A run of glycines offers a binder almost no side chains to grip, and the ground around it at this site mixes aromatic rings, aliphatic patches and acidic groups. A binder has to fit the bare backbone while suiting the chemistry on either side. The target is a YHS domain-containing protein from Acinetobacter, and the binder is a nanobody, numbered sequentially along its chain. All structures and effects on binding here are computed estimates, and none has been tested experimentally.

Target sequence: MKKILLILTCISISHFANAKTQNYILANGGGVDDNGLLLKNTQGKTIYAYCNQKCGPWFDHDEETGGQILKKQYIEKKVQADIQFEKNADRVAGPSADESFYFIKQIKFIE

Starting nanobody: QVQLQESGGGLVQAGGSLRLSCTASGRTFFLYTMGWFRQAPGKDREFVAAIRIDGVTTDNAGSVKGRFTISRDNAKNTVYLQMNSLKPEDTAVYYCAATRKGLSRLASDYGYWGQGTQVTVSS

Structure prediction before any mutation:
Amino acid sequence: MKKILLILTCISISHFANAKTQNYILANGGGVDDNGLLLKNTQGKTIYAYCNQKCGPWFDHDEETGGQILKKQYIEKKVQADIQFEKNADRVAGPSADESFYFIKQIKFIE
Amino acid sequence: QVQLQESGGGLVQAGGSLRLSCTASGRTFFLYTMGWFRQAPGKDREFVAAIRIDGVTTDNAGSVKGRFTISRDNAKNTVYLQMNSLKPEDTAVYYCAATRKGLSRLASDYGYWGQGTQVTVSS
Repeated sequence: MKKILLILTCISISHFANAKTQNYILANGGGVDDNGLLLKNTQGKTIYAYCNQKCGPWFDHDEETGGQILKKQYIEKKVQADIQFEKNADRVAGPSADESFYFIKQIKFIE
Repeated sequence: QVQLQESGGGLVQAGGSLRLSCTASGRTFFLYTMGWFRQAPGKDREFVAAIRIDGVTTDNAGSVKGRFTISRDNAKNTVYLQMNSLKPEDTAVYYCAATRKGLSRLASDYGYWGQGTQVTVSS
């Protein structure tokens, strides 16, 4: 009897851990000092979120800006991401620590 | 090189509304802070509003606070200025501008400029 209750508890915890992720279309991405992604939600609105070291090797060099831009193969791909609007706390160079931005907390491609 | 083009200017009566648009060329529009400035005849260029690349963080001049709203659509390479409760003192040429720097009220921080669109508010 005690072993069955433990299994149900683990399944419930896993579902709570995924409750904050949402589906997006990866519309674009890039940056100069710090990379980010332009994420399109289900209503067609776009949000720019800083990678926060959560993005993979998804970028090419961009000669126009001297920074990076999202590789064409990733444009319009579907992703599942947790993004949060929070204080910079010196993560992005240039802006003050007290300014707030969207930061990627988790992200993965879903096909 | 970003090229900017304003549209939506015109003649409007005091108390009326007008929506300006600024369309940008190039594939890196989403990496620019966008701003609106205005210049009346014989006066210096004046800051109106700016919006960060996040699309939600804005700065508005005190003279337009509560009446003007800046917004952007990065998928369409467009920034907007919704102008409500217009007054004769809002009469000016309105310029769209872009910078790689963060939010700024200083015209000298903006490296790219449109040609301007006239807004005339009659009493």

At the outset, the binder's CDR1 lies along the target's N28 to G31 strand and reaches E64, T65 and I69, while CDR2 meets the target's Y48 and F101. Each candidate is built on the best design so far, called the reference, and compared with it.

The first candidate combines R to K at position 27 and L to I at position 31, both in CDR1, with D to E at position 54 in CDR2. It behaves as an improved binder in the prediction. Binder D54 only grazed target Y48 and F101, whereas the longer E54 lies against both and against Y50, to which it hydrogen bonds. Binder I31 adds target T65 to its glycine contacts, and K27 nearly lets go of target I69. The credit cannot yet be divided, and all three edits enter the reference.

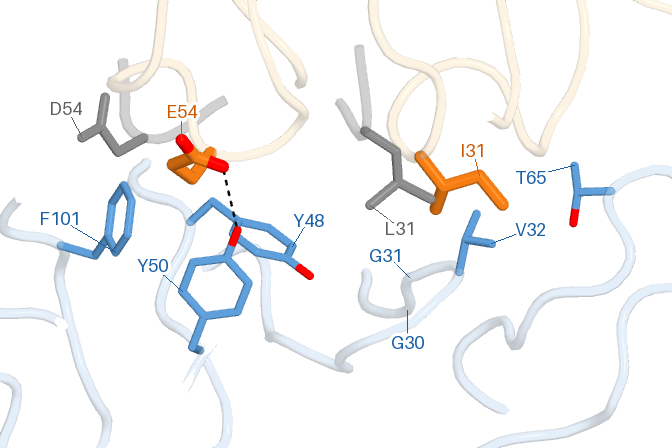
L to I at position 31 and D to E at position 54 near target G30, G31, T65, Y48, Y50 and F101, with old side chains gray, new ones orange and target residues blue. Only one of the repeated predictions is pictured each time, with dashes for its possible hydrogen bonds; some don't hold up in repeat predictions, and the text doesn't count them.

Changing E back to D at position 54 probably makes a far worse binder. The contacts with target Y48, Y50 and F101 give way to a complex that cannot be modeled reliably. The charge is unchanged, so the extra methylene seems to matter, perhaps by carrying the carboxylate to the Y50 hydroxyl. E54 stays.

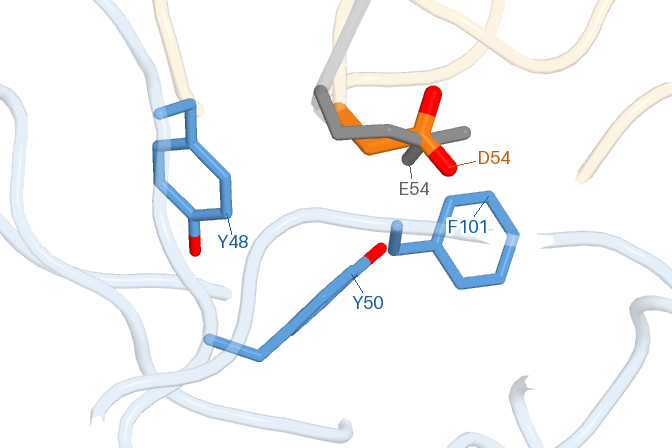
E to D at position 54, overlaid on the earlier design's pose, with target Y48, Y50 and F101.

Predicted affinity after R to K at position 100, in CDR3, is essentially unchanged. Lysine still rests on target T65 but lacks arginine's hydrogen bond to that residue's backbone, suggesting that the bond contributes little. The reference keeps R100.

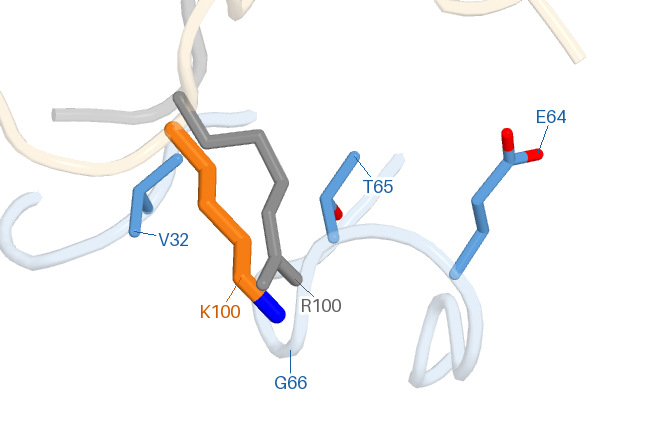
R to K at position 100 beside target E64, T65 and G66.

I to V at position 31 is expected to leave the binder inferior to the reference. Valine keeps target G31 and T65 but loses G30, plausibly because it is too short to cover the glycine backbone. The edit is dropped.

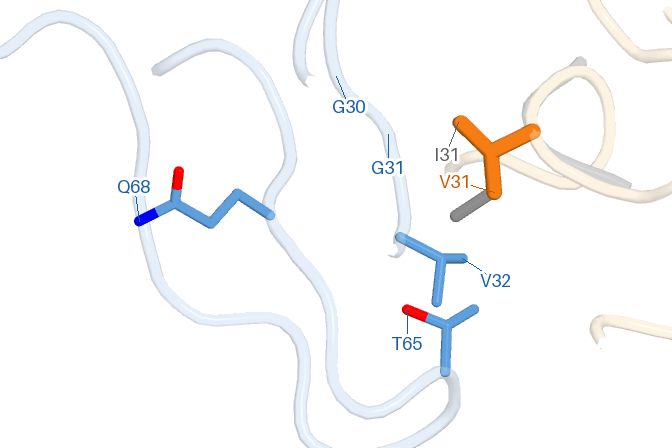
I to V at position 31 with target G30, G31 and T65.

For E to N at position 54, the computed outlook is negative. Of the three target rings, asparagine touches only F101, and the hydrogen bond to Y50 disappears. Like aspartate, it probably lacks the reach, although the contacts do not explain why its penalty is milder. E54 is retained.

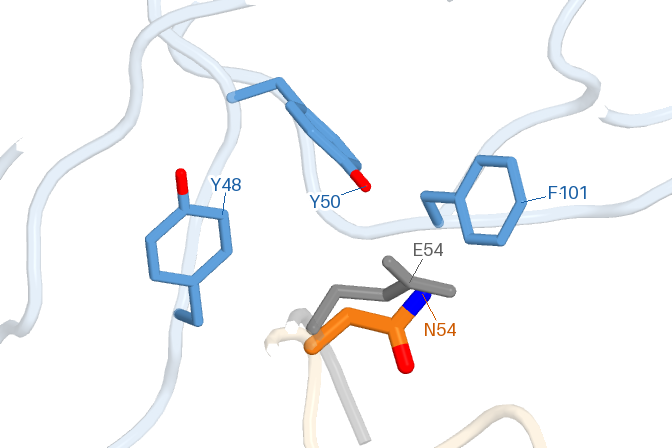
E to N at position 54 facing target Y48, Y50 and F101.

The candidate with Y to N at position 32, in CDR1, behaves as a severely compromised binder in the model. The tyrosine sat against target T65, and with asparagine no dependable binding arrangement emerges. A small amide may be unable to replace the ring's broad surface, so Y32 remains.

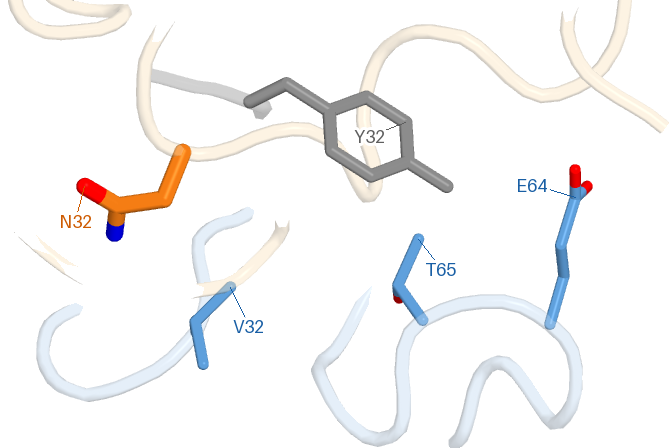
Y to N at position 32, superposed on the earlier design's pose, with target V32, E64 and T65.

I to F at position 31 probably gives a worse binder. The ring reaches target G29 and I69 but gives up T65, and binder T57 no longer packs against target E99. A rigid aromatic group may fit this spot poorly despite its new neighbors. The edit is set aside.

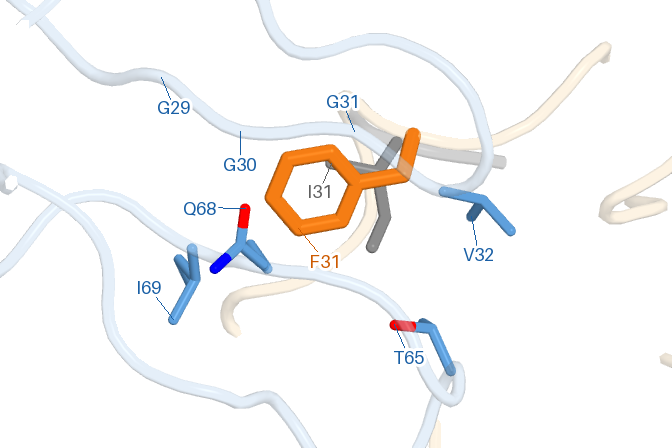
I to F at position 31 among target G29, G30, G31, T65 and I69.

Modeled affinity after Y to H at position 112, in CDR3, is about the same. Either ring merely brushes target E64, which fits a peripheral role. Binder R100 gains a hydrogen bond to the target's E64 backbone without evident benefit, and Y112 is kept.

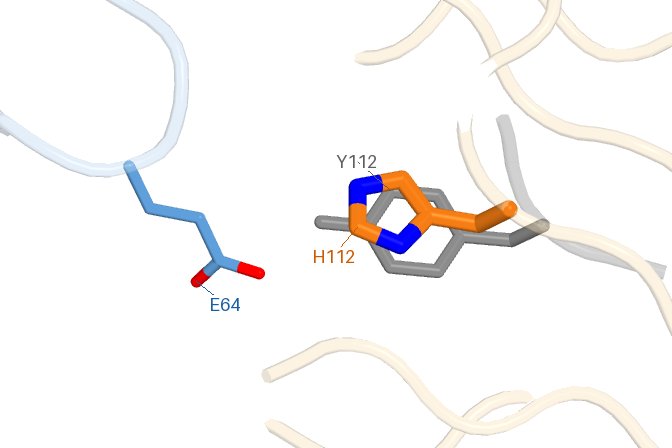
Y to H at position 112 next to target E64.

Together, T to I at position 28 in CDR1, I to E at position 53 and T to S at position 57 in CDR2 are predicted to make the binder far inferior to the reference. Binder T28 hydrogen bonded to target E64, I53 leaned on Y48, and T57 hydrogen bonded to E99; the candidate has no credible docked structure. Removing a hydroxyl, putting charge against a ring or trimming a methyl could each cost something, but none can be singled out. All three are discarded.

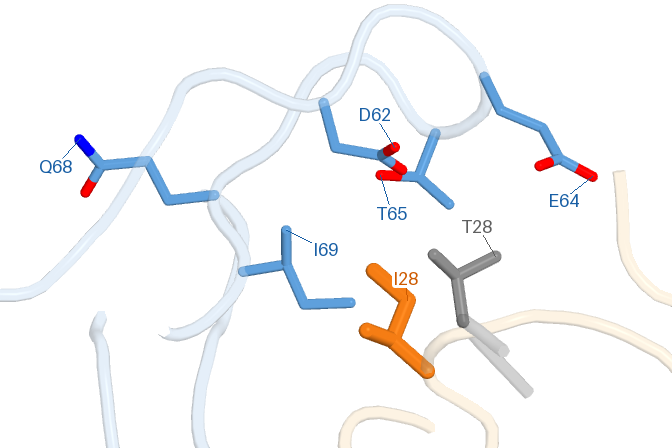
T to I at position 28 with target D62, E64, T65 and I69.

For K to R at position 27, the computed outlook is positive. Lysine scarcely met target I69. Arginine hydrogen bonds to the target's L70 backbone and lies against K72, while its own backbone bonds to target N28. The guanidinium's reach and multiple donors plausibly help secure this end of CDR1. R27 returns to the reference.

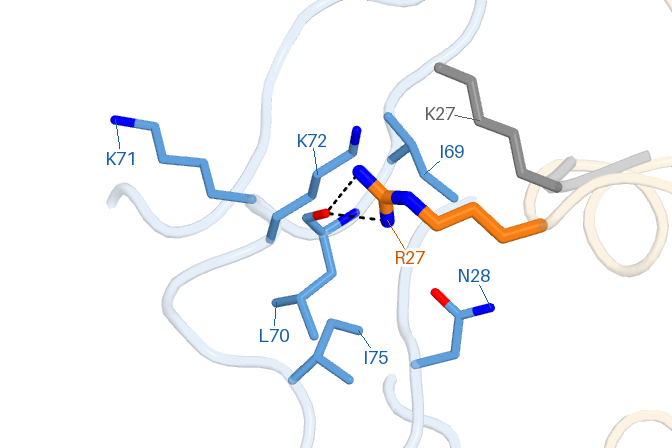
K to R at position 27 near target N28, I69, L70 and K72.

With I to L at position 31, the candidate is modeled as a compromised binder. Leucine picks up target G30 but loses I69, and binder T28 and Y112 lose their packing on target I69 and E64, respectively. The different branching may nudge the loop out of place. I31 stays.

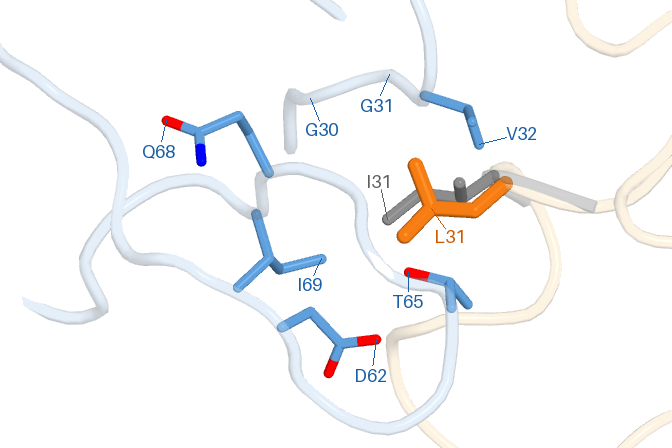
I to L at position 31 with target G30, G31, T65 and I69.

I to V at position 53 probably yields a better binder. Both residues rest on target Y48, so the main differences lie elsewhere: binder F30 leaves target I69 and gains G36, L37 and L38. The smaller side chain may let CDR1 settle differently, outweighing the loss of binder R27's backbone bond to target N28. V53 joins the reference.

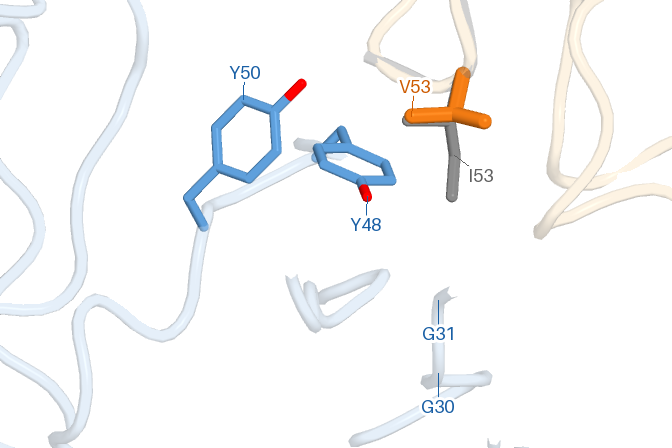
I to V at position 53 beside target G30, G31, Y48 and Y50.

Predicted affinity after Y to G at position 32 is sharply reduced. The contact with target T65 goes, glycine finds no stable replacement, and binder F30 loses target G36 and L37. The tyrosine may therefore brace the loop as well as touch the target. It is kept.

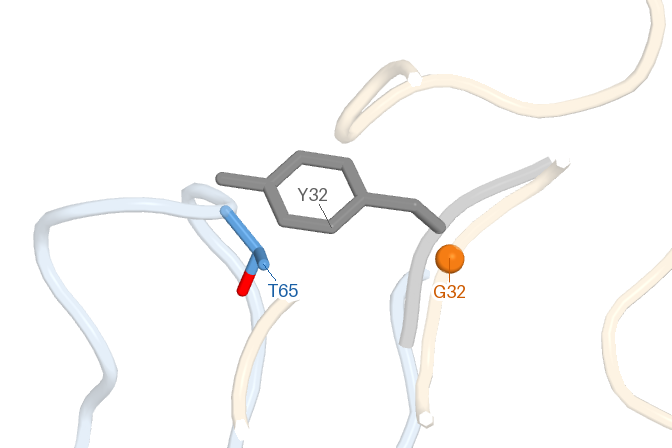
Y to G at position 32 opposite target T65.

Y to S at position 32 is expected to make the binder inferior to the reference. Serine hardly reaches target T65, and binder F30 loses target G30, G36 and L37. This again suggests a supporting role for the ring, though the contacts leave open why serine costs less than glycine or asparagine. Y32 stands.

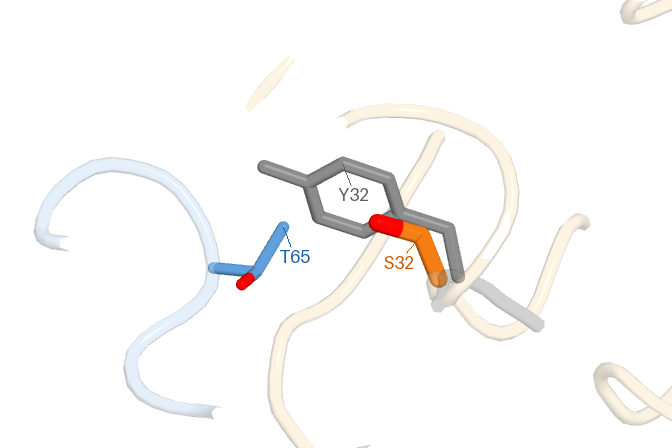
Y to S at position 32 opposite target T65.

For E to P at position 54, the computed outlook is strongly negative. Proline still touches target Y48, Y50 and F101 but cannot make the hydrogen bond to Y50, and binder F30 leaves target G36, L37 and L38. Touching the rings appears insufficient, and proline's constrained backbone may add to the cost. E54 remains.

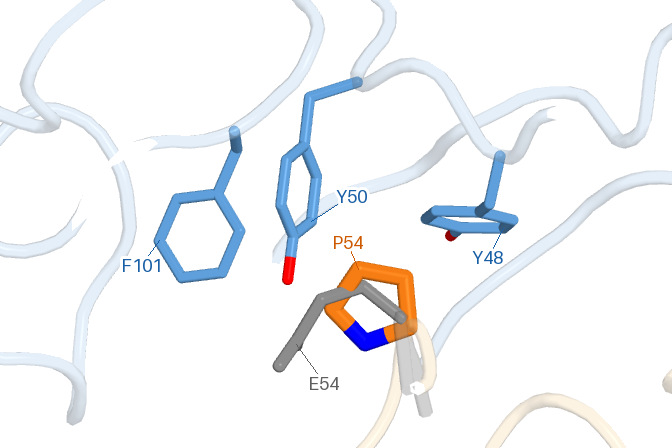
E to P at position 54 against target Y48, Y50 and F101.

I to L at position 31, now alongside V53, behaves as an improved binder in the prediction. Leucine keeps isoleucine's contacts with target G30, G31 and T65 and adds D62 and I69. Binder R27 regains its backbone bond to target N28, and binder Q1 and Y112 pack against target E64. The same edit was unfavorable with I53, so the preferred branching at 31 seems to depend on how position 53 lets the loops sit. L31 is carried forward.

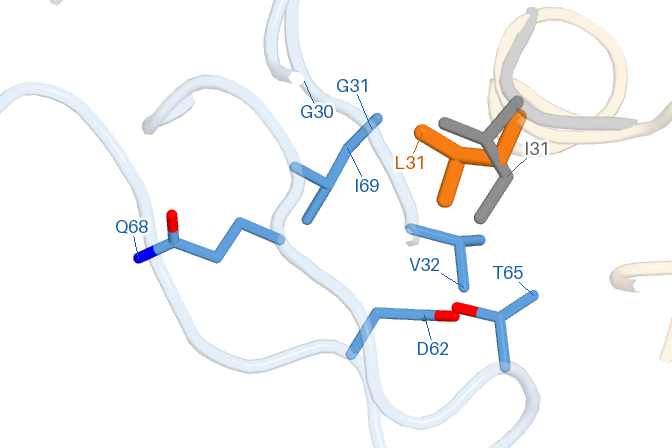
I to L at position 31 among target G30, G31, D62, T65 and I69.

This candidate is the best overall, with a confidently modeled interface and predicted binding far better than the start. Since positions 27 and 31 have reverted, it differs from the start only by I to V at position 53 and D to E at position 54.

Final nanobody: QVQLQESGGGLVQAGGSLRLSCTASGRTFFLYTMGWFRQAPGKDREFVAAIRVEGVTTDNAGSVKGRFTISRDNAKNTVYLQMNSLKPEDTAVYYCAATRKGLSRLASDYGYWGQGTQVTVSS

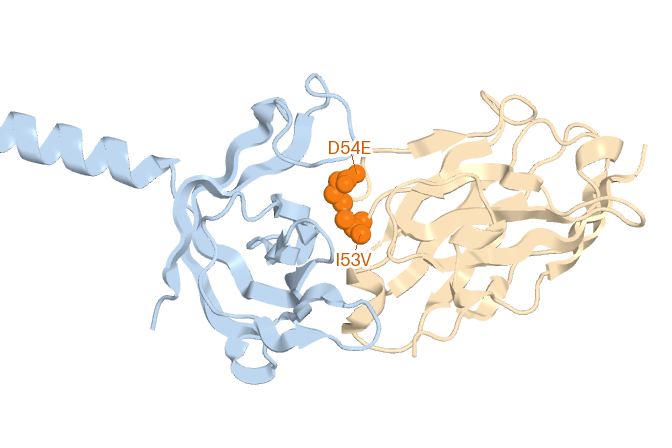
The whole final complex, with the target pale blue, the binder pale orange and side chains that differ from the start as orange spheres.

The predictions favor a binder that covers the target's glycine strand with hydrophobic side chains and meets the flanking sites with long polar ones. In CDR2, that means glutamate at 54 to reach target Y50, and a compact valine at 53 against target Y48. In CDR1, it means arginine at 27 for the target's L70 backbone, tyrosine at 32 against target T65, and a medium aliphatic residue at 31, preferably leucine when 53 is valine. Binder F30 spans much of the site, though it is never varied, while CDR3 positions 100 and 112 tolerate the conservative edits tried. The predictions disfavor shorter side chains or proline at 54, small residues at 32, and valine or phenylalanine at 31, and they suggest judging positions 31 and 53 together.